# Side-chain requirements for an antibody Fv against bacterial transaldolase

This site on bacterial transaldolase poses a problem of charge. Its helices and loops mix acidic and basic side chains with small nonpolar patches, so a binder must compensate for the water it strips from polar groups while limiting repulsion.

Target sequence: MKFFIDTANIEQIKEAKDLGILAGVTTNPSLVAKEGVDFHDRLREITSVVTEDSVSAEVIALDAEGMIKEGKELAAIAPNITVKVPMTTEA

Starting Fv: VH: EVQLVESGGGLVQPGGSLRLSCATSGYTFTDYIIHWMRQAPGKGLEWVAGINSKTGKKSHNQRFMDRFTISVDKSTSTAYMQMNSLRAEDTAVYYCARNFFGGPPYSSSAFDVWGQGTLVTVSS VL: DIQMTQSPSSLSASVGDRVTITCRASQDVVYRLNWYQQKPGKAPKLLIYYADYLESGVPSRFSGSGSGTDYTLTISSLQPEDFATYYCQQKWDYPYTFGQGTKVEIK

The two are predicted to dock like this:
Amino acid sequence: MKFFIDTANIEQIKEAKDLGILAGVTTNPSLVAKEGVDFHDRLREITSVVTEDSVSAEVIALDAEGMIKEGKELAAIAPNITVKVPMTTEA
Amino acid sequence: EVQLVESGGGLVQPGGSLRLSCATSGYTFTDYIIHWMRQAPGKGLEWVAGINSKTGKKSHNQRFMDRFTISVDKSTSTAYMQMNSLRAEDTAVYYCARNFFGGPPYSSSAFDVWGQGTLVTVSS
Amino acid sequence: DIQMTQSPSSLSASVGDRVTITCRASQDVVYRLNWYQQKPGKAPKLLIYYADYLESGVPSRFSGSGSGTDYTLTISSLQPEDFATYYCQQKWDYPYTFGQGTKVEIK
């Protein structure tokens, strides 16, 4: 049985991969902020460890143009990134 | 008021050493990366290194990493750069700047506040 | 290393002119492109971040645009306080690099 894990902790991700239980990773700016690291940098670290399984990353820009730019940036980091867009646009 | 103040610059002979300080105030030190840039007289800007003030994680421009080392002291909200084996081409104004790291990509993409710089002159 | 090339290296302009400065990266920097202003004897000041976001307190006559490898800083109506050197900077990948600068002078 394999799991999606909701984290930005690189050591937890490495452990789950090493145990063979990792189906994918979900992360977001809030989880990354708890780790005390930059979102862009941490996402690069995560995708260097999780190269084949899905990595889902959430954008949090407040308008549609910003969400598109964020999404393109995140998708450009690695081919296995799935960008999650919140239902709130332009506030 | 957010402030970064560099100090420790001065005149030094080739082969000498200096330690630069970046004293910070007016914000939460551990929410930011501190970066060091330099600017030779009449020239452009060059990124030297950065350090995450919370975790101590460092990033270096490989051109300098054998001679320049960086550190932070959380208790004094101060960053340091130790420069060794200085050469004439290291003559420059050295700046520190902060870079937010706890948010979405757009909020962490830039160096938003800089210090005034400290001049390092390497000359016989 | 990602090379950042600004054009022009210098320009002369009059108050009220529209000024355009371009920055070309040697590879895609995916909107992680910033613009700084520097006056003589002063530290750089952030103007534009993430390609086109205006930094707080920066006049709205400044704007950024672009994507991929090509980015532009525009000053819609040049003011006396805008005579300075402007730098683009990428923060996509290490080492972070700056353009060589564009000096804007009074004609």
């Amino acid at each position: 049985m394999k799991f999606f894990i909701d984290t930005a902790n690189i050591e937890q991700i490495k452990e789950a991969k090493d145990l063979g239980i990792l189906a994918g990773v979900t992360t977001n700016p809030s989880l990354v902020a708890k780790e005390g690291v930059d979102f862009h940098d941490r996402l690069r670290e995560i995708t260097s460890v999780v190269t084949e399984d899905s990595v889902s990353a959430e954008v949090i820009a407040l308008d549609a143009e910003g969400m598109i730019k964020e999404g393109k940036e995140l998708a450009a980091i690695a081919p296995n990134i799935t960008v999650k867009v919140p239902m709130t646009t332009e506030a | 008021e957010v402030q970064l103040v560099e100090s420790g610059g001065g005149l030094v002979q080739p082969g000498g050493s200096l330690r630069l300080s970046c004293a910070t105030s007016g914000y939460t030190f551990t929410d930011y990366i501190i970066h060091w840039m330099r600017q030779a007289p009449g020239k452009g800007l060059e990124w030297v290194a950065g350090i995450n003030s919370k975790t101590g994680k460092k990033s270096h421009n490989q051109r300098f990493m054998d001679r320049f080392t960086i550190s932070v002291d959380k208790s004094t909200s101060t960053a340091y750069m130790q420069m060794n084996s200085l050469r004439a081409e290291d003559t420059a104004v050295y700046y520190c700047a902060r870079n937010f790291f706890g948010g979405p990509p757009y909020s962490s993409s830039a160096f938003d506040v800089w210090g005034q710089g400290t001049l390092v002159t390497v000359s016989s | 290393d990602i090379q950042m090339t600004q054009s022009p290296s210098s320009l002369s302009a009059s108050v009220g002119d529209r000024v355009t400065i371009t920055c070309r990266a040697s590879q895609d920097v995916v909107y992680r492109l910033n613009w700084y202003q520097q006056k003589p004897g002063k530290a750089p000041k952030l103007l534009i971040y993430y390609a086109d976001y205006l930094e707080s307190g920066v006049p709205s006559r400044f704007s950024g645009s672009g994507s991929g490898t090509d980015y532009t800083l525009t000053i819609s109506s040049l003011q006396p306080e805008d005579f300075a050197t402007y730098y683009c900077q990428q923060k996509w990948d290490y080492p972070y690099t700056f353009g060589q600068g564009t000096k804007v002078e009074i004609k």

All structures and outcomes here are computational predictions, with no binding measured. Numbering runs sequentially along each chain rather than following an antibody scheme. Mutations are carried forward only when a variant outranks the parent sequence, the best design so far.

## 1. CDR-H2, CDR-H3 and CDR-L1

Heavy-chain K57E and S107R with light-chain V30Y rank lower than the starting Fv. Originally, heavy-chain K57 forms a salt bridge with target E45, and light-chain V30 rests against target E73 and A76. The variant cannot be placed reliably, leaving its contacts unknown.

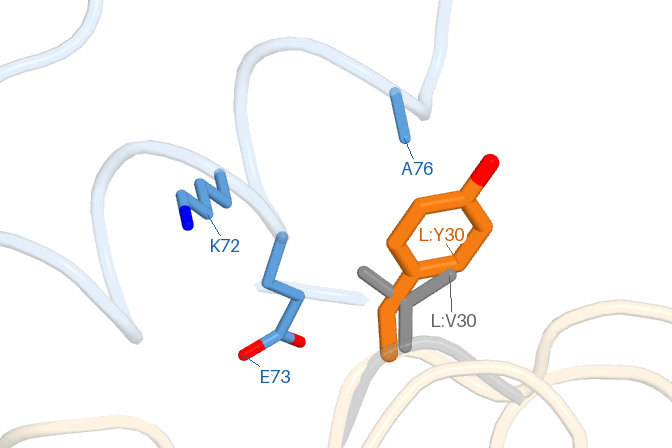
Light-chain V30Y near target K72, E73 and A76, with the old side chain gray, the new orange and target residues blue. The close-ups each come from a single predicted structure, whose polar contacts are dashed; the text follows the consensus of the predictions, so the two can differ.

## 2. CDR-H3 and CDR-L3

Combining heavy-chain F101L and Y106W with light-chain D93S lowers the rank. In the parent sequence, heavy-chain F101 lies along target G36, V37 and D38, while heavy-chain Y106 meets target E70. Altered aromatic packing may contribute, but the new arrangement is uncertain.

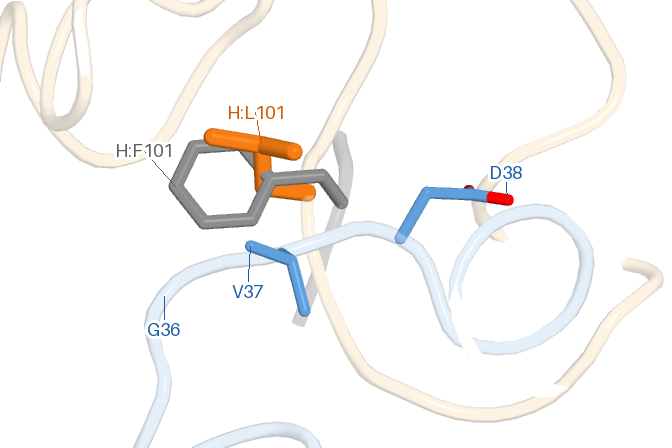
Heavy-chain F101L beside target G36, V37 and D38.

## 3. CDR-H3 and CDR-L1

The variant with heavy-chain F101Y and light-chain R32P ranks lower. Tyrosine adds a hydroxyl beside the target loop, while proline removes the charge paired with target E73 and constrains the backbone. With no dependable complex, either could be responsible.

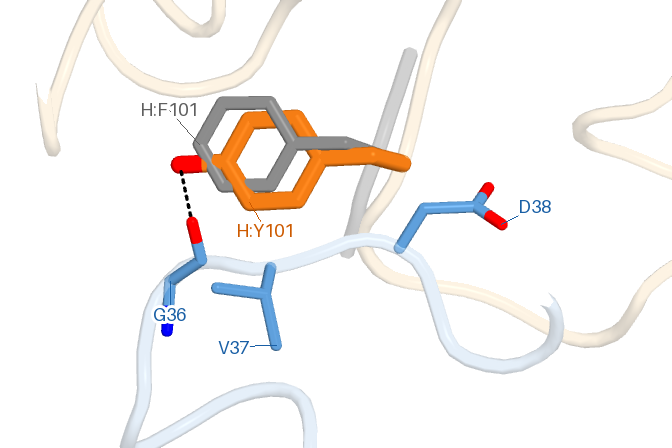
Heavy-chain F101Y beside target G36, V37 and D38.

## 4. CDR-H2, CDR-L1 and CDR-L3

Heavy-chain K54R with light-chain R32P and W92E ranks far lower. Light-chain W92 originally spans target H40, R44, A76 and I77. Losing that broad ring along with the salt bridge to target E73 is a plausible cause, although the variant's position is unresolved.

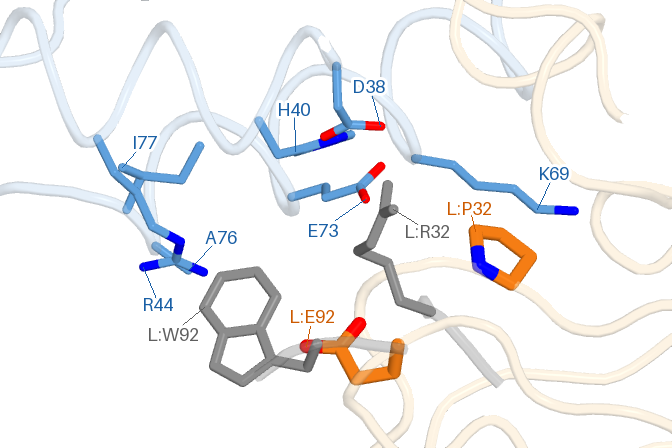
Light-chain W92E and R32P near target H40, R44, E73, A76 and I77.

## 5. CDR-L1

Light-chain V30Y alone ranks lower. Valine's compact contact with target E73 and A76 gives way to an uncertain complex, suggesting that this helix surface accommodates a large ring less readily.

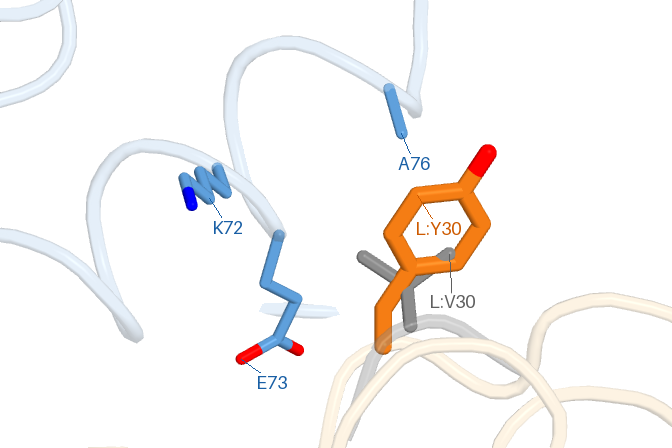
Light-chain V30Y with target K72, E73 and A76.

## 6. CDR-H3, CDR-L1 and CDR-L2

With heavy-chain Y106N and light-chain R32Y and D52W, the Fv ranks far lower. The light-chain mutations replace the charged partners of target E73 and K69 with neutral aromatics. Lost charge pairing may matter, but no reliable structure emerges and no mutation is isolated.

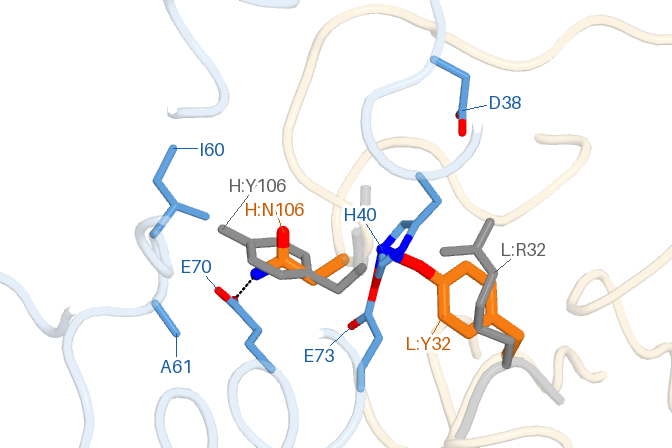
Light-chain R32Y and heavy-chain Y106N near target H40, E70 and E73.

## 7. CDR-L2

Light-chain Y50Q lowers the rank. The tyrosine lies against target K69 and E73 and hydrogen-bonds to both. Glutamine's contacts cannot be assigned, but since it can also hydrogen-bond, the ring's shape and reach probably matter.

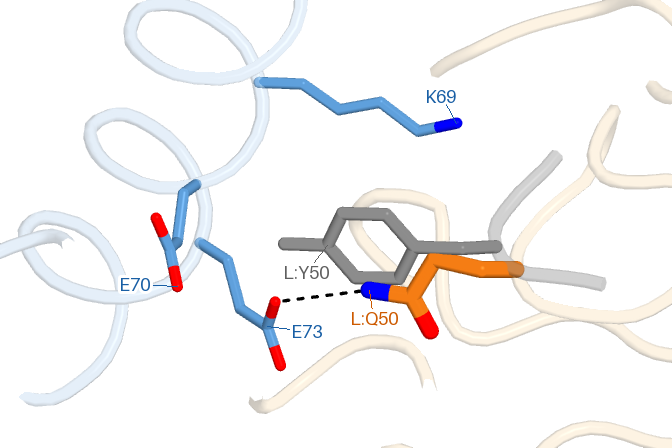
Light-chain Y50Q beside target K69, E70 and E73.

## 8. CDR-H2 and CDR-L3

Heavy-chain N52S with light-chain Y94I ranks higher and becomes the parent sequence. Serine keeps the hydrogen bond to the target G36 backbone, whereas isoleucine loses tyrosine's bond to target D41.

Heavy-chain I33 now reaches target V37, and heavy-chain K54 engages target A33 and K34, while CDR-H3 gives up some packing. The smaller serine may let its neighbours settle closer, though neither mutation is tested alone.

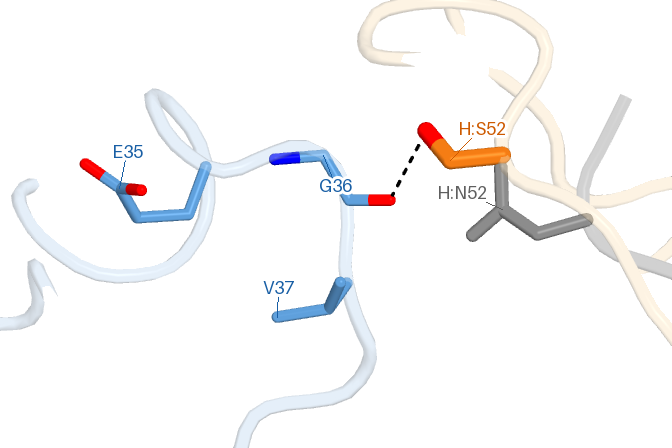
Heavy-chain N52S beside target E35, G36 and V37.

## 9. CDR-H3 and CDR-L1

Heavy-chain F101L and P104G with light-chain V30Y rank far lower. They remove the ring over target A33, G36 and V37 and the proline against target I60. Glycine may loosen the loop, compounding the tyrosine's earlier penalty, but the complex is too uncertain to tell.

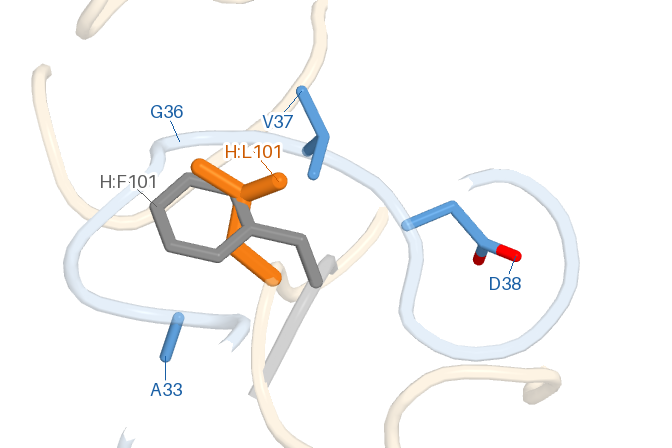
Heavy-chain F101L near target A33, G36, V37 and D38.

## 10. CDR-H3

Heavy-chain P105N ranks higher and is carried forward. Proline touches target E70, whereas asparagine also reaches target F39 and hydrogen-bonds to target E73 and the H40 backbone. Heavy-chain Y106 gains contact with target G66, and light-chain Y50 bonds to the target K69 backbone. An amide, able to donate and accept hydrogen bonds, appears to suit this polar recess better than proline.

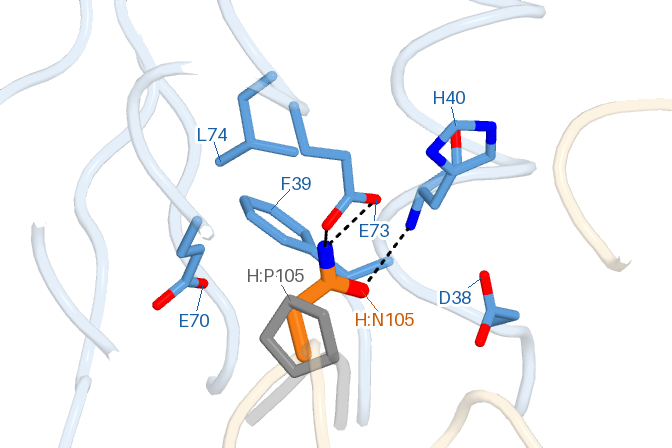
Heavy-chain P105N among target F39, H40, E70 and E73.

## 11. CDR-L3

Light-chain D93E leaves the rank essentially unchanged and is not retained. Aspartate forms a salt bridge with target R44, which the longer glutamate only grazes. That pairing therefore seems to contribute little.

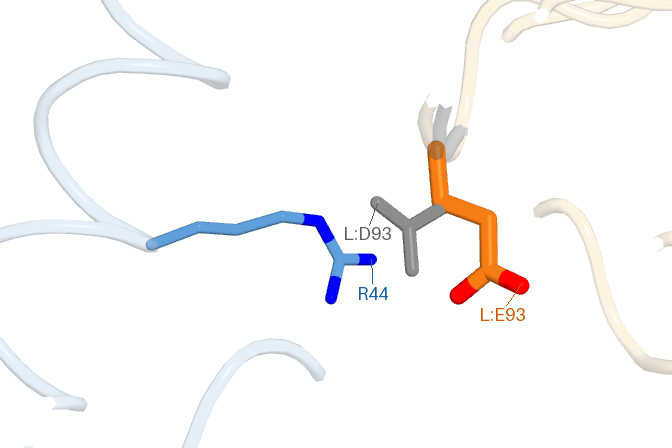
Light-chain D93E beside target R44.

## 12. CDR-H3 and CDR-L1

Pairing heavy-chain S108D with light-chain Y31M gives a lower rank. Serine's hydrogen bond to target D38 and tyrosine's packing against target K69 and K72 disappear, and the Fv sits differently, with neither replacement making steady contact. Repulsion between aspartates or loss of the ring could explain the shift.

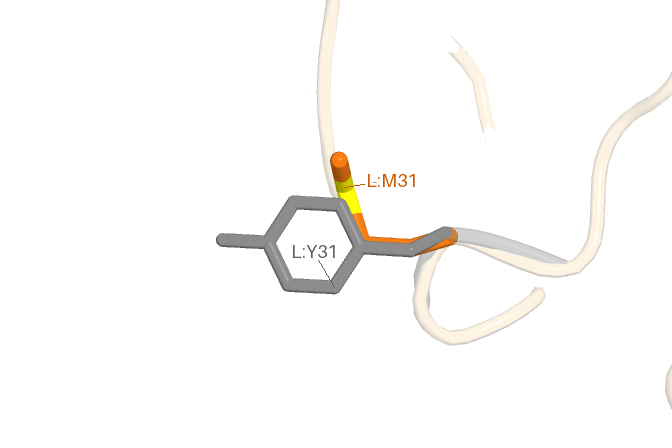
Light-chain Y31M, with the old binder overlaid on the new pose and no target residue close enough to draw.

## 13. CDR-H3

Heavy-chain N105Q ranks about level with the parent sequence, so asparagine stays. Glutamine lacks the hydrogen bonds to target H40 and E73, but nestles against target F39, E70, E73 and L74 and makes a backbone hydrogen bond with E70. Broader packing may offset the lost bonds.

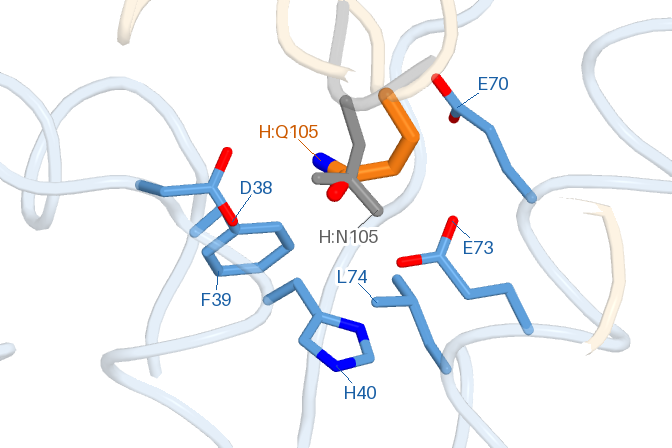
Heavy-chain N105Q among target F39, E70, E73 and L74.

## 14. CDR-H3

Together, heavy-chain P104L, N105G and Y106P rank far lower. Leucine extends packing from target I60 to F39, E70 and L74, but glycine and proline only skim the surface. Hydrogen bonds from this loop to target H40, L62 and E73 vanish, as do some light-chain interactions. The added nonpolar contact apparently cannot compensate.

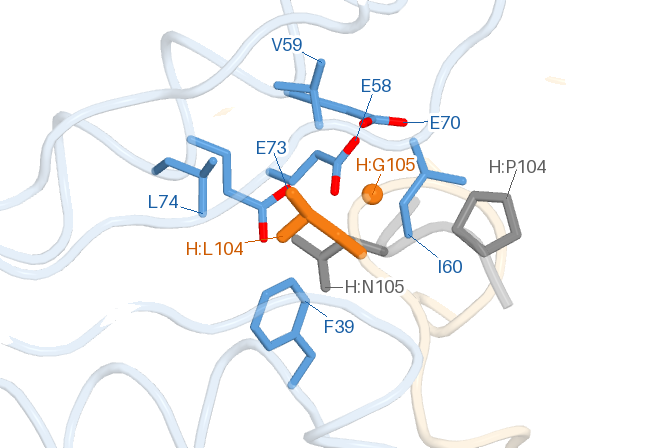
Heavy-chain P104L and N105G near target F39, I60, E70 and E73, with the old binder overlaid on the new pose.

## 15. CDR-H2, CDR-L1 and CDR-L3

Heavy-chain K57E with light-chain R32K and I94Y ranks higher, giving a new parent sequence. Glutamate exchanges lysine's salt bridge to target E45 for one to R42, despite lying near target E35 and E45.

Light-chain K32 keeps the bridge to target E73 but not D38, and restored light-chain Y94 hydrogen-bonds to target D41. Heavy-chain I33 also gains contact with target D38. Polar pairing may be better overall, but no single mutation can be credited.

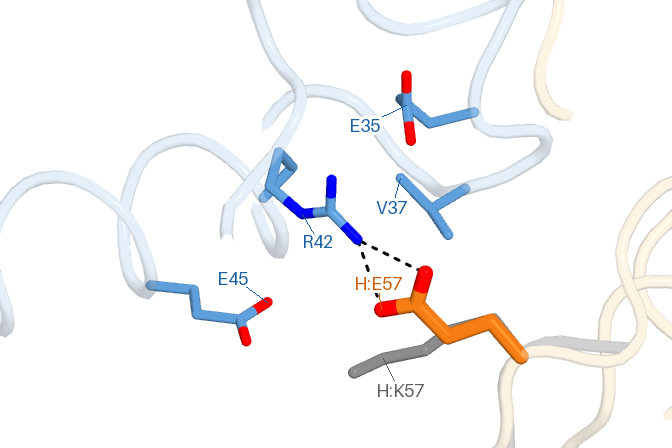
Heavy-chain K57E among target E35, V37, R42 and E45.

## 16. CDR-H3

Heavy-chain S107R makes no appreciable difference and is not kept. Neither residue engages the target steadily, so the added charge apparently finds no partner. Heavy-chain I33 loses contact with target D38 at little evident cost.

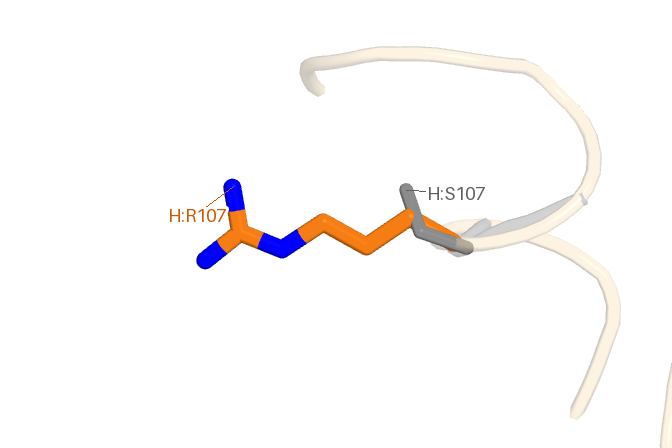
Heavy-chain S107R, with no target residue close enough to draw.

## 17. CDR-H2, CDR-H3 and CDR-L1

The rank is lower with heavy-chain T55K and S107R plus light-chain V30Y. Lysine replaces threonine's hydrogen bond to the target E35 backbone with a salt bridge to its side chain. The new tyrosine still meets target E73 and A76, but light-chain Y31 loses target K72, and heavy-chain Y106 loses target D63 and G66. Variants 5 and 16 make the tyrosine a likelier cause than the arginine, while the lysine's share is unknown.

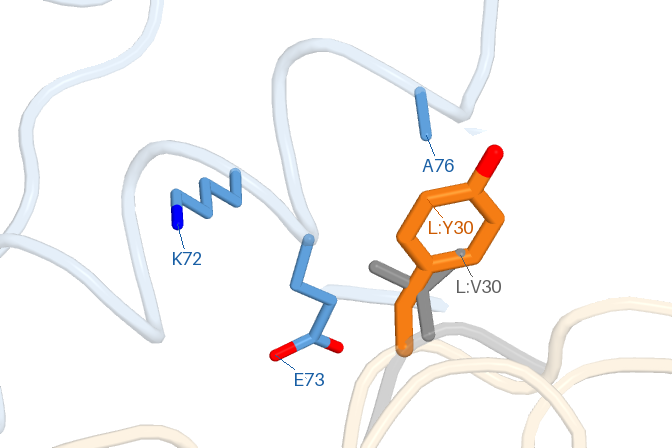
Light-chain V30Y beside target K72, E73 and A76.

## 18. CDR-H2, CDR-L1 and CDR-L3

Heavy-chain E57K with light-chain V30I and Y96F ranks far lower. Lysine regains target E45 but sits near positively charged target R42. Isoleucine adds contact with target K72, while phenylalanine lacks the hydroxyl that bonds to target D41. Heavy-chain I33 also loses target V37 and D38. The charge reversal and missing hydroxyl are both plausible causes, and neither is isolated.

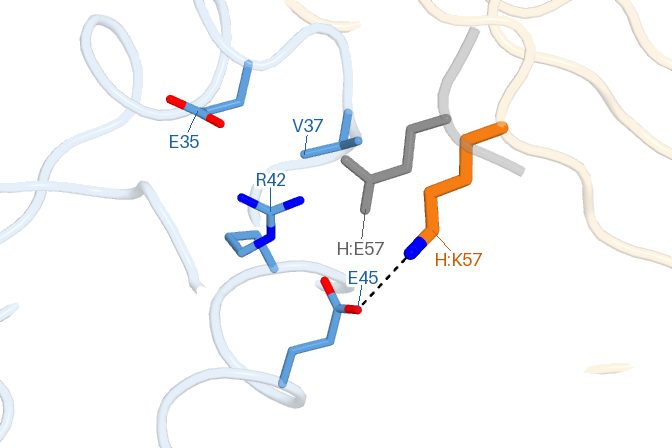
Heavy-chain E57K among target E35, V37, R42 and E45.

## Final design and site preferences

Variant 15 is the best overall, ranking far higher than the start with a confidently predicted interface. It carries heavy-chain N52S, K57E and P105N and light-chain R32K.

Final Fv: VH: EVQLVESGGGLVQPGGSLRLSCATSGYTFTDYIIHWMRQAPGKGLEWVAGISSKTGEKSHNQRFMDRFTISVDKSTSTAYMQMNSLRAEDTAVYYCARNFFGGPNYSSSAFDVWGQGTLVTVSS VL: DIQMTQSPSSLSASVGDRVTITCRASQDVVYKLNWYQQKPGKAPKLLIYYADYLESGVPSRFSGSGSGTDYTLTISSLQPEDFATYYCQQKWDYPYTFGQGTKVEIK

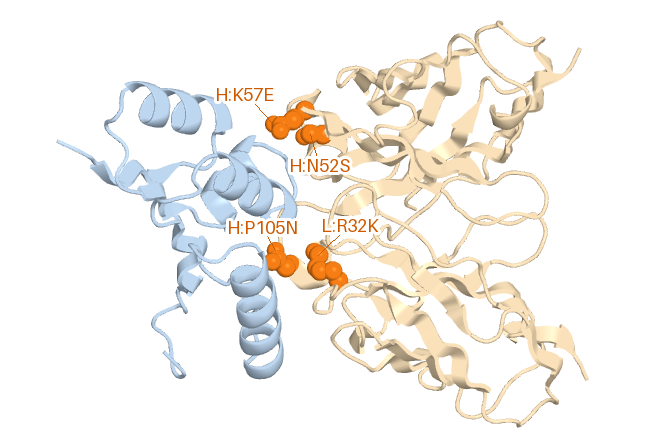
The final complex, with the target pale blue, the binder pale orange and side chains that differ from the start as orange spheres.

Around target E70 and E73, the predictions favor an amide at heavy-chain 105, tyrosine at light-chain 50 and compact valine at light-chain 30, each supported by a single-mutation variant.

Combined mutations suggest further preferences: a positive charge at light-chain 32 for target E73, an acid at light-chain 52 for target K69, and tyrosine hydroxyls at light-chain 94 and 96 for target D41. Heavy-chain F101 and Y106 and light-chain Y31 and W92 supply aromatic packing. The favored CDR-H2 places a small serine at heavy-chain 52 beside target G36 and glutamate at heavy-chain 57 facing target R42.

The predictions disfavor tyrosine at light-chain 30, along with combinations that strip interface aromatics, remove the charge at light-chain 32 or put glycine at heavy-chain 104 or 105.